The target is an archaeal transcriptional regulator of the ArsR family, possibly just one domain of it. The site combines its N-terminal stretch with nearby helices and loops, and the binder is a nanobody.

Target sequence: MPGEIRLKDVLSMGRLERIVMEYFIKNISVGEIIALIELREEVKRRASRGEKDLVPELDDVVIEREVSRVISRLITAGYLEYKGGVYNLSKPLIEELKKKLGRLDPGIPKNMESLA

Starting nanobody: QVQLVESGGGLVQAGGSLRLSCAVSGRTFSISSMGWFRQAPGKEREFVATIDRSDGYTLYADSVKGRFTISRDTAKNMVFLQMNSLKIEDTALYYCAVSRRAILFPSGVEKRMDYWGQGTQVTVSS

Predicted complex (target, then binder):
């Protein structure tokens, strides 16, 4: 289906978008404050390992702003959903994950290349 | 319920520059992204560039990176394409298009666009 939301689309995204999507593919449903803090710290961990260009500046405010912009675009593109202070992986992606894995185990890392 | 009018096409020599404009009108409140596409004779329409209406995030086709710049004027509901260092292979009918969805990656973009303009011709001569 043209324009349909699929797990394989994640592999075509930019690096920060992929980090955010992998986070929600792992965790499925996360409160917005916790998600922002955890993603900010993940960006910092990546920067310490050499990925220093994920954001324009390694400042907490700048990182949080850029992550928030990515989350907003992912919601508007249909990959994430927001309700009641909670971010959720979108229903089409949850359904695709269930078909590929048989069930969802939140908090367990998932290999995007094998899932796509 | 959304209308797009392109302008700024014409004849230009190779190495030259041209700026395209697109005015978007009608029920525009749901538009999340705007972009440019082109179709050369005998070829399929191809993605050129998109810009996110809200935060200005851009994507470009590899063939135009570094030469073309997409921009927008959110208050006027306009999108622009500045085309520099034009080549003969840039000759095409250029279309403006908009989507209710954000565009995150450069593959499959045409299929995510909801409304299209009529196109403006760009011809690059040697």
């Amino acid at each position: 289906m043209p324009g349909e939301i699929r797990l394989k689309d994640v592999l075509s995204m930019g690096r920060l978008e992929r980090i955010v999507m992998e986070y929600f593919i792992k965790n499925i449903s996360v409160g917005e404050i916790i998600a922002l803090i955890e993603l900010r710290e993940e960006v910092k961990r990546r920067a310490s390992r050499g990925e220093k260009d994920l954001v324009p500046e390694l400042d907490d405010v700048v990182i949080e702003r850029e992550v928030s912009r990515v989350i907003s675009r992912l919601i508007t593109a249909g990959y994430l959903e927001y309700k009641g202070g909670v971010y959720n992986l979108s229903k089409p992606l949850i359904e695709e994950l269930k078909k590929k894995l048989g069930r969802l185990d939140p908090g367990i890392p998932k290999n995007m290349e094998s899932l796509a | 319920q959304v209308q797009l009018v392109e302008s700024g096409g014409g004849l230009v020599q190779a190495g030259g520059s041209l700026r395209l404009s697109c005015a978007v009108s009608g029920r525009t409140f749901s538009i999340s992204s705007m972009g440019w596409f082109r179709q050369a004779p005998g070829k399929e329409r191809e993605f050129v560039a998109t810009i996110d209406r809200s935060d200005g995030y851009t994507l470009y086709a590899d063939s135009v990176k570094g030469r073309f710049t997409i921009s927008r004027d959110t208050a006027k509901n306009m999108v622009f394409l500045q085309m520099n260092s034009l080549k003969i292979e840039d000759t095409a009918l250029y279309y403006c298009a908009v989507s209710r969805r954000a565009i995150l990656f450069p593959s499959g973009v045409e299929k995510r666009m909801d409304y299209w303009g009529q196109g403006t011709q760009v011809t690059v001569s040697s």

Numbering is sequential along each chain, not by an antibody scheme. All structures and effects on binding are computed, not measured. Each design is compared with the working design, the best so far, which stays in place unless beaten.

## Design 1: position 101

True or false: leucine in place of Arg101 in CDR3 strengthens binding.

Prediction: False; binding gets much weaker. Arg101 packs against target Gly3 and hydrogen-bonds to its backbone. Leucine's side chain cannot donate that bond, which may be why no reliable pose emerges.

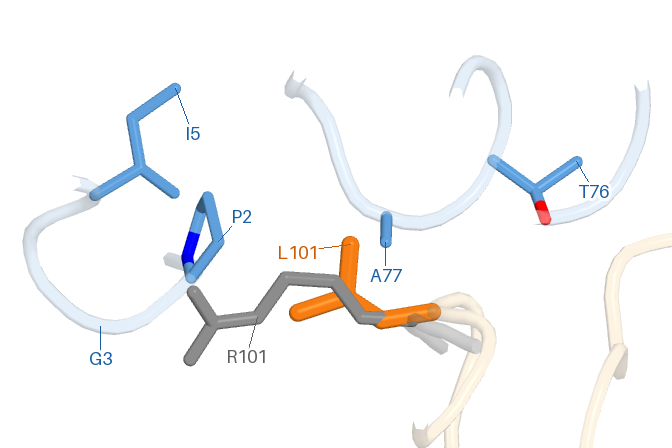
Leucine in place of Arg101 near target Pro2 and Gly3, with the old side chain gray, the new one orange and target residues blue. Dashes in these pictures mark polar contacts in a single prediction; some don't hold up in repeat predictions, and the text doesn't count them.

## Design 2: positions 57 and 112

What is the effect of glutamine in place of both Tyr57 in CDR2 and Arg112 in CDR3?

Prediction: Negative, strongly so. Tyr57 lies against target Arg73, and Arg112 forms a salt bridge with target Asp9. With both ring and charge gone, the complex is uncertain, and neither mutation can be singled out.

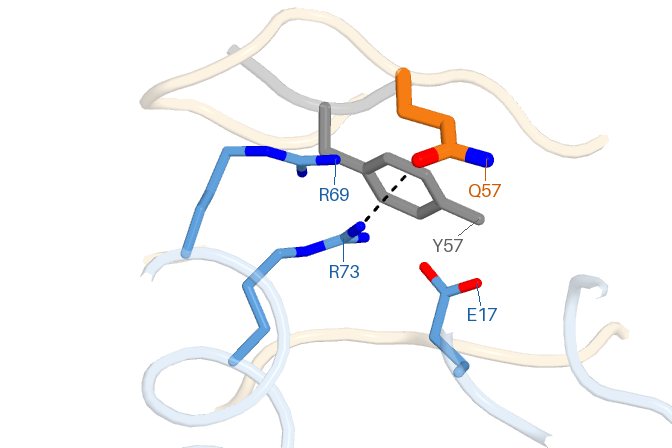
Glutamine in place of Tyr57, with target Glu17, Arg69 and Arg73.

## Design 3: position 112

Does proline in place of Arg112 improve binding, or is it a liability?

Prediction: It is a serious liability, leaving no dependable pose. Proline cannot pair with target Asp9, and its rigid backbone may also distort CDR3.

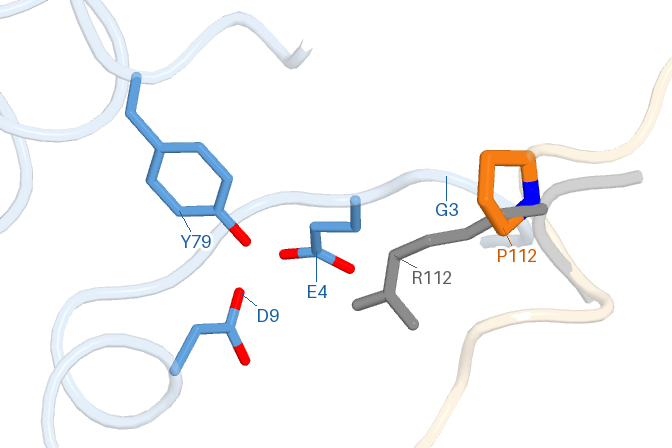
Proline in place of Arg112, with target Gly3, Glu4, Asp9 and Tyr79.

## Design 4: position 104

Aspartate in place of Leu104 in CDR3: good idea or bad idea?

Prediction: Bad idea; binding drops sharply. Leucine nestles among target Met13, Arg73, Leu74, Ala77 and Tyr79. Burying a charge in this largely nonpolar pocket is probably costly, and the variant finds no convincing fit.

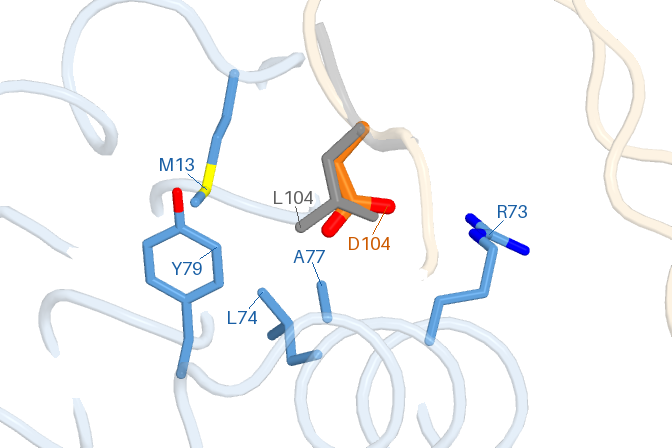
Aspartate in place of Leu104, laid onto the earlier pose, with target Met13, Leu74 and Tyr79.

## Design 5: positions 108 and 111

What happens with aspartate in place of Gly108 and alanine in place of Lys111, both in CDR3?

Prediction: Binding improves. Gly108 has no steady contact, whereas aspartate forms a salt bridge with target Arg6. Alanine packs against target Pro2, as lysine does. The new charge pair may help, but the gain belongs to both mutations together, and both enter the working design.

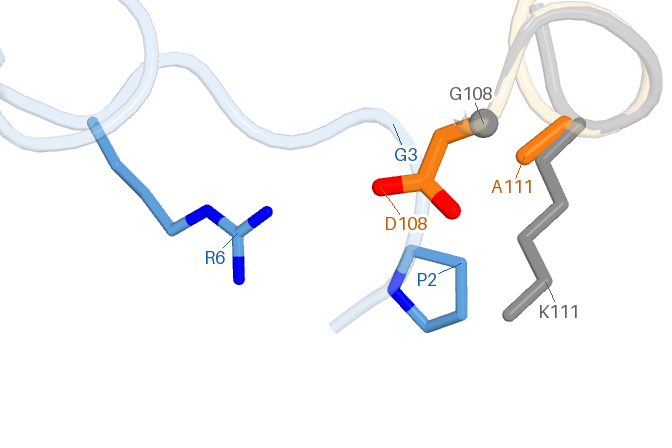
Aspartate in place of Gly108 and alanine in place of Lys111, with target Pro2, Gly3 and Arg6.

## Design 6: position 105

Would threonine in place of Phe105 in CDR3 be worth keeping?

Prediction: Yes, binding improves. Phenylalanine rests on target Asp9, Ser12 and Met13. Threonine keeps the Asp9 contact and hydrogen-bonds to Ser12, suggesting that a small hydroxyl side chain suits this polar spot.

Nearby, binder Ser107 also bonds to target Ser12, and binder Tyr57 and Leu104 reach target Glu17, though the leucine leaves Ala77 and Tyr79. Thr105 joins the working design.

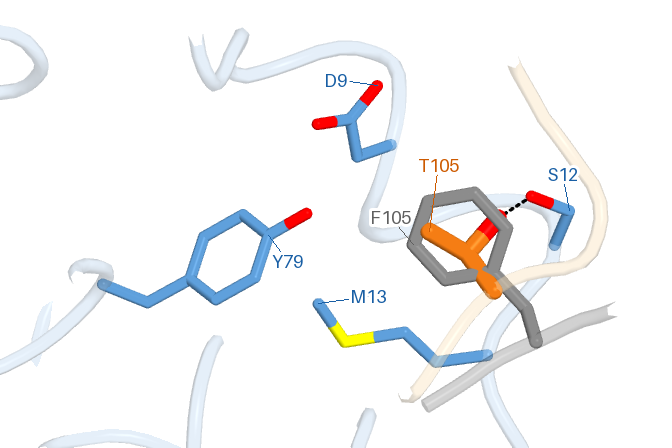
Threonine in place of Phe105, with target Asp9, Ser12 and Met13.

## Design 7: positions 57 and 104

True or false: arginine in place of Tyr57, with glycine in place of Leu104, strengthens binding.

Prediction: False; binding is far weaker, with no settled pose. Both original residues touch target Glu17 and Arg73, and the leucine also meets Leu74. Glycine would empty the pocket and arginine might repel Arg73, but their effects are not separable.

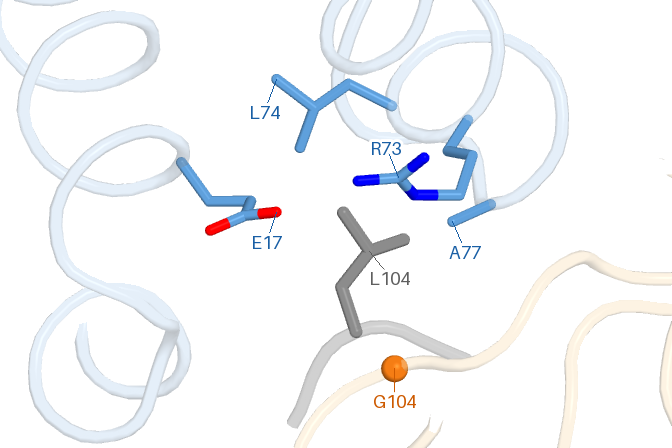
Glycine in place of Leu104, laid onto the earlier pose, with target Glu17, Arg73 and Leu74.

## Design 8: position 105

What is the effect of glycine in place of Thr105?

Prediction: Negative, by a wide margin, and the pose becomes uncertain. Glycine has no side chain to pack on target Asp9 or bond to Ser12, and it may loosen the loop. Smaller size alone apparently does not explain threonine's advantage.

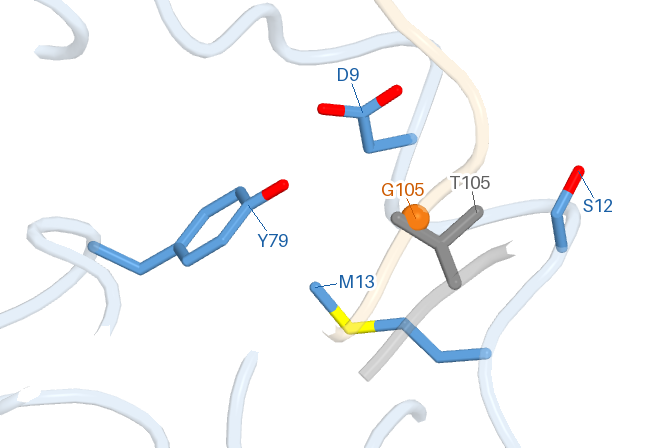
Glycine in place of Thr105, with target Asp9, Ser12 and Met13.

## Design 9: positions 105 and 112

Does lysine in place of both Thr105 and Arg112 improve binding, or is it a liability?

Prediction: It is a major liability, with no trustworthy pose. In the working design, Arg112 pairs with target Asp9 and hydrogen-bonds to Tyr79 and the backbones of Gly3 and Glu4. Lysine keeps the charge but lacks arginine's broad bonding group. Thr105's hydroxyl, the partner of target Ser12, also goes, so either mutation could be responsible.

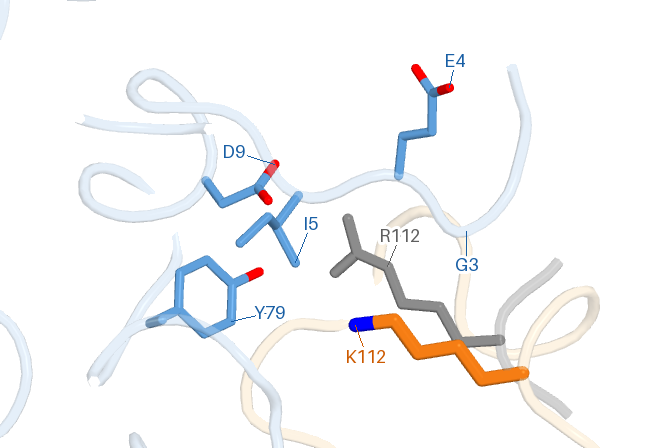
Lysine in place of Arg112, with target Gly3, Glu4, Asp9 and Tyr79.

## Design 10: position 104

Methionine in place of Leu104: good idea or bad idea?

Prediction: Good idea; affinity rises. Methionine retains leucine's contacts with target Glu17, Arg73 and Leu74 and adds Met13 and Tyr79. Its longer, flexible chain seems to fill the pocket better, although binder Ser107 loses its bond to target Ser12. Met104 is carried forward.

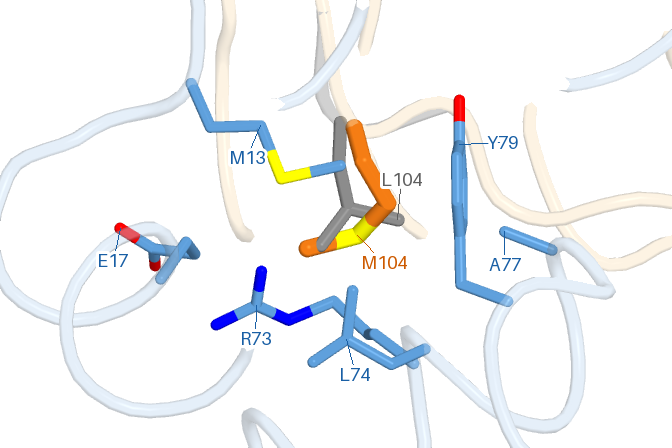
Methionine in place of Leu104, with target Met13, Glu17, Arg73, Leu74 and Tyr79.

## Design 11: position 57

What happens with glutamine in place of Tyr57 on its own?

Prediction: Binding gets much weaker. Tyrosine spans target Glu17 and Arg73, while glutamine touches only Arg73. Binder Asp55 also stops packing against that arginine. The broad aromatic ring probably supports this part of the interface.

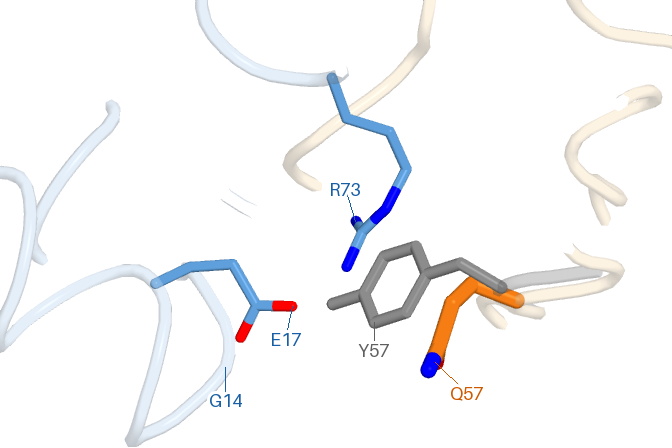
Glutamine in place of Tyr57, with target Gly14, Glu17 and Arg73.

## Design 12: positions 57 and 107

Would glutamine in place of Tyr57, with lysine in place of Ser107 in CDR3, be worth keeping?

Prediction: No, binding declines steeply. Lysine packs against target Ser12, which serine only grazes, and binder Met104 gains target Ala77. Yet glutamine again misses target Glu17, binder Asp55 loses its packing on target Arg73, and the additions do not compensate.

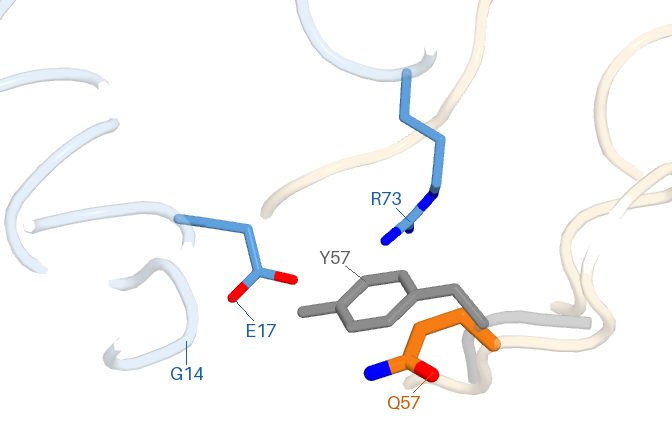
Glutamine in place of Tyr57, with target Gly14, Glu17 and Arg73.

## Design 13: positions 102 and 104

True or false: tryptophan in place of Ala102 in CDR3, with phenylalanine in place of Met104, strengthens binding.

Prediction: False; binding weakens greatly, and no credible pose remains. Ala102 sits against target Arg73, Thr76 and Ala77, beside the pocket holding Met104. Two rigid, bulky side chains plausibly crowd this helix, though neither is tested alone.

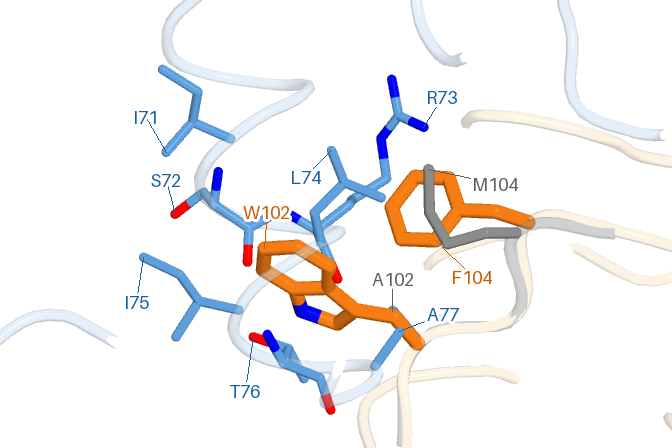
Tryptophan in place of Ala102 and phenylalanine in place of Met104, laid onto the earlier pose, with target Arg73, Leu74, Thr76 and Ala77.

## Design 14: positions 32 and 57

What is the effect of threonine in place of Ser32 in CDR1, with glutamine in place of Tyr57?

Prediction: Negative, heavily so. Threonine packs on target Thr76, which serine just brushes. Target Arg73 gains hydrogen bonds from binder Gln57 and the Ile103 backbone, plus a salt bridge with binder Asp52, but loses packing from binder Asp55. The added bonds seem not to replace tyrosine's ring and its contact with target Glu17.

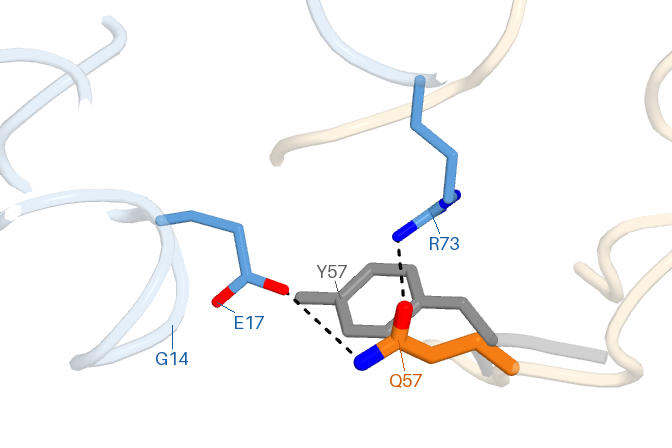
Glutamine in place of Tyr57, with target Gly14, Glu17 and Arg73.

## Design 15: position 57

Does serine in place of Tyr57 improve binding, or is it a liability?

Prediction: It is a large liability. Serine hydrogen-bonds to target Arg73, which also bonds to binder Asp52 and the Ile103 backbone. However, position 57 loses target Glu17, and binder Pro106 leaves target Ser12. A hydroxyl without the ring appears insufficient.

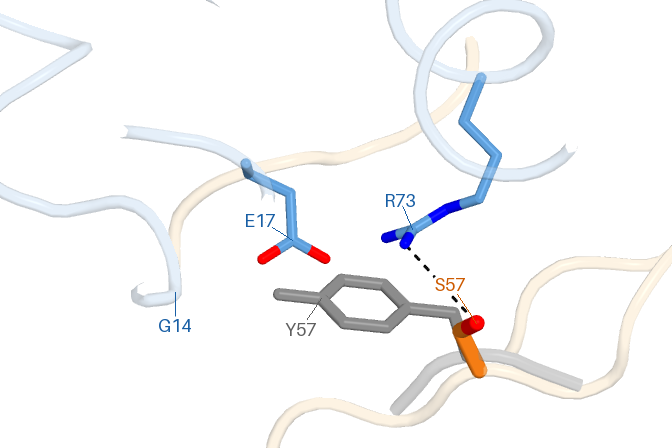
Serine in place of Tyr57, with target Gly14, Glu17 and Arg73.

## Design 16: position 57

Isoleucine in place of Tyr57: good idea or bad idea?

Prediction: Bad idea; binding drops, though less than with glutamine or serine. Isoleucine packs on target Arg73 but misses Glu17, while binder Asp55 and Pro106 lose packing on target Arg73 and Ser12, respectively. Nonpolar bulk may partly substitute for the ring, but the contacts do not explain the milder loss.

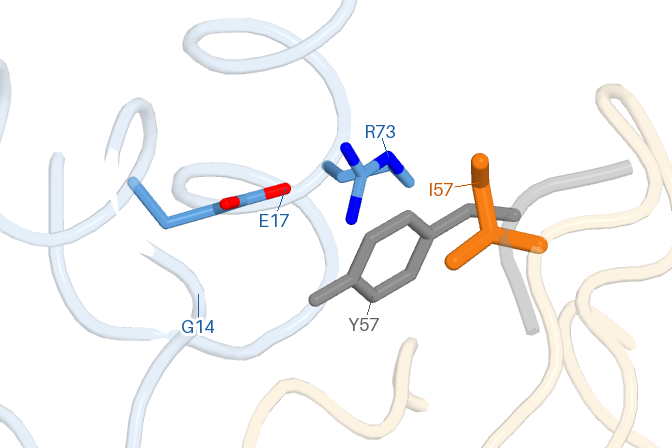
Isoleucine in place of Tyr57, with target Gly14, Glu17 and Arg73.

## What this target wants

The overall best is design 10, carrying Met104, Thr105, Asp108 and Ala111. Its modelled interface is confident, and it is predicted to bind far better than the starting nanobody.

Final sequence: QVQLVESGGGLVQAGGSLRLSCAVSGRTFSISSMGWFRQAPGKEREFVATIDRSDGYTLYADSVKGRFTISRDTAKNMVFLQMNSLKIEDTALYYCAVSRRAIMTPSDVEARMDYWGQGTQVTVSS

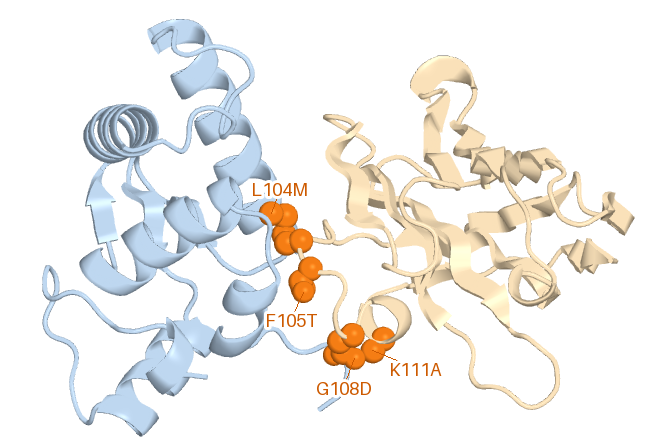
The final complex, with the target pale blue, the binder pale orange and side chains that differ from the start as orange spheres.

In CDR3, the predictions favor a flexible nonpolar side chain at 104 for the pocket around target Met13, Leu74 and Tyr79, and threonine at 105 for target Ser12. They favor keeping Arg101 for the target's Gly3 backbone and Arg112 for its Asp9 and neighboring hydrogen bonds. Asp108 and Ala111 are supported only as a pair, and in the final model the aspartate bonds to the target's Gly3 backbone instead of Arg6. In CDR2, the predictions favor Tyr57 spanning target Glu17 and Arg73, with binder Asp52 and Asp55 also against that arginine.

They disfavor leucine at 101, aspartate at 104, glycine at 105, proline at 112, bulky rings at 102 and 104 together, and every tested replacement of Tyr57, even those that add hydrogen bonds.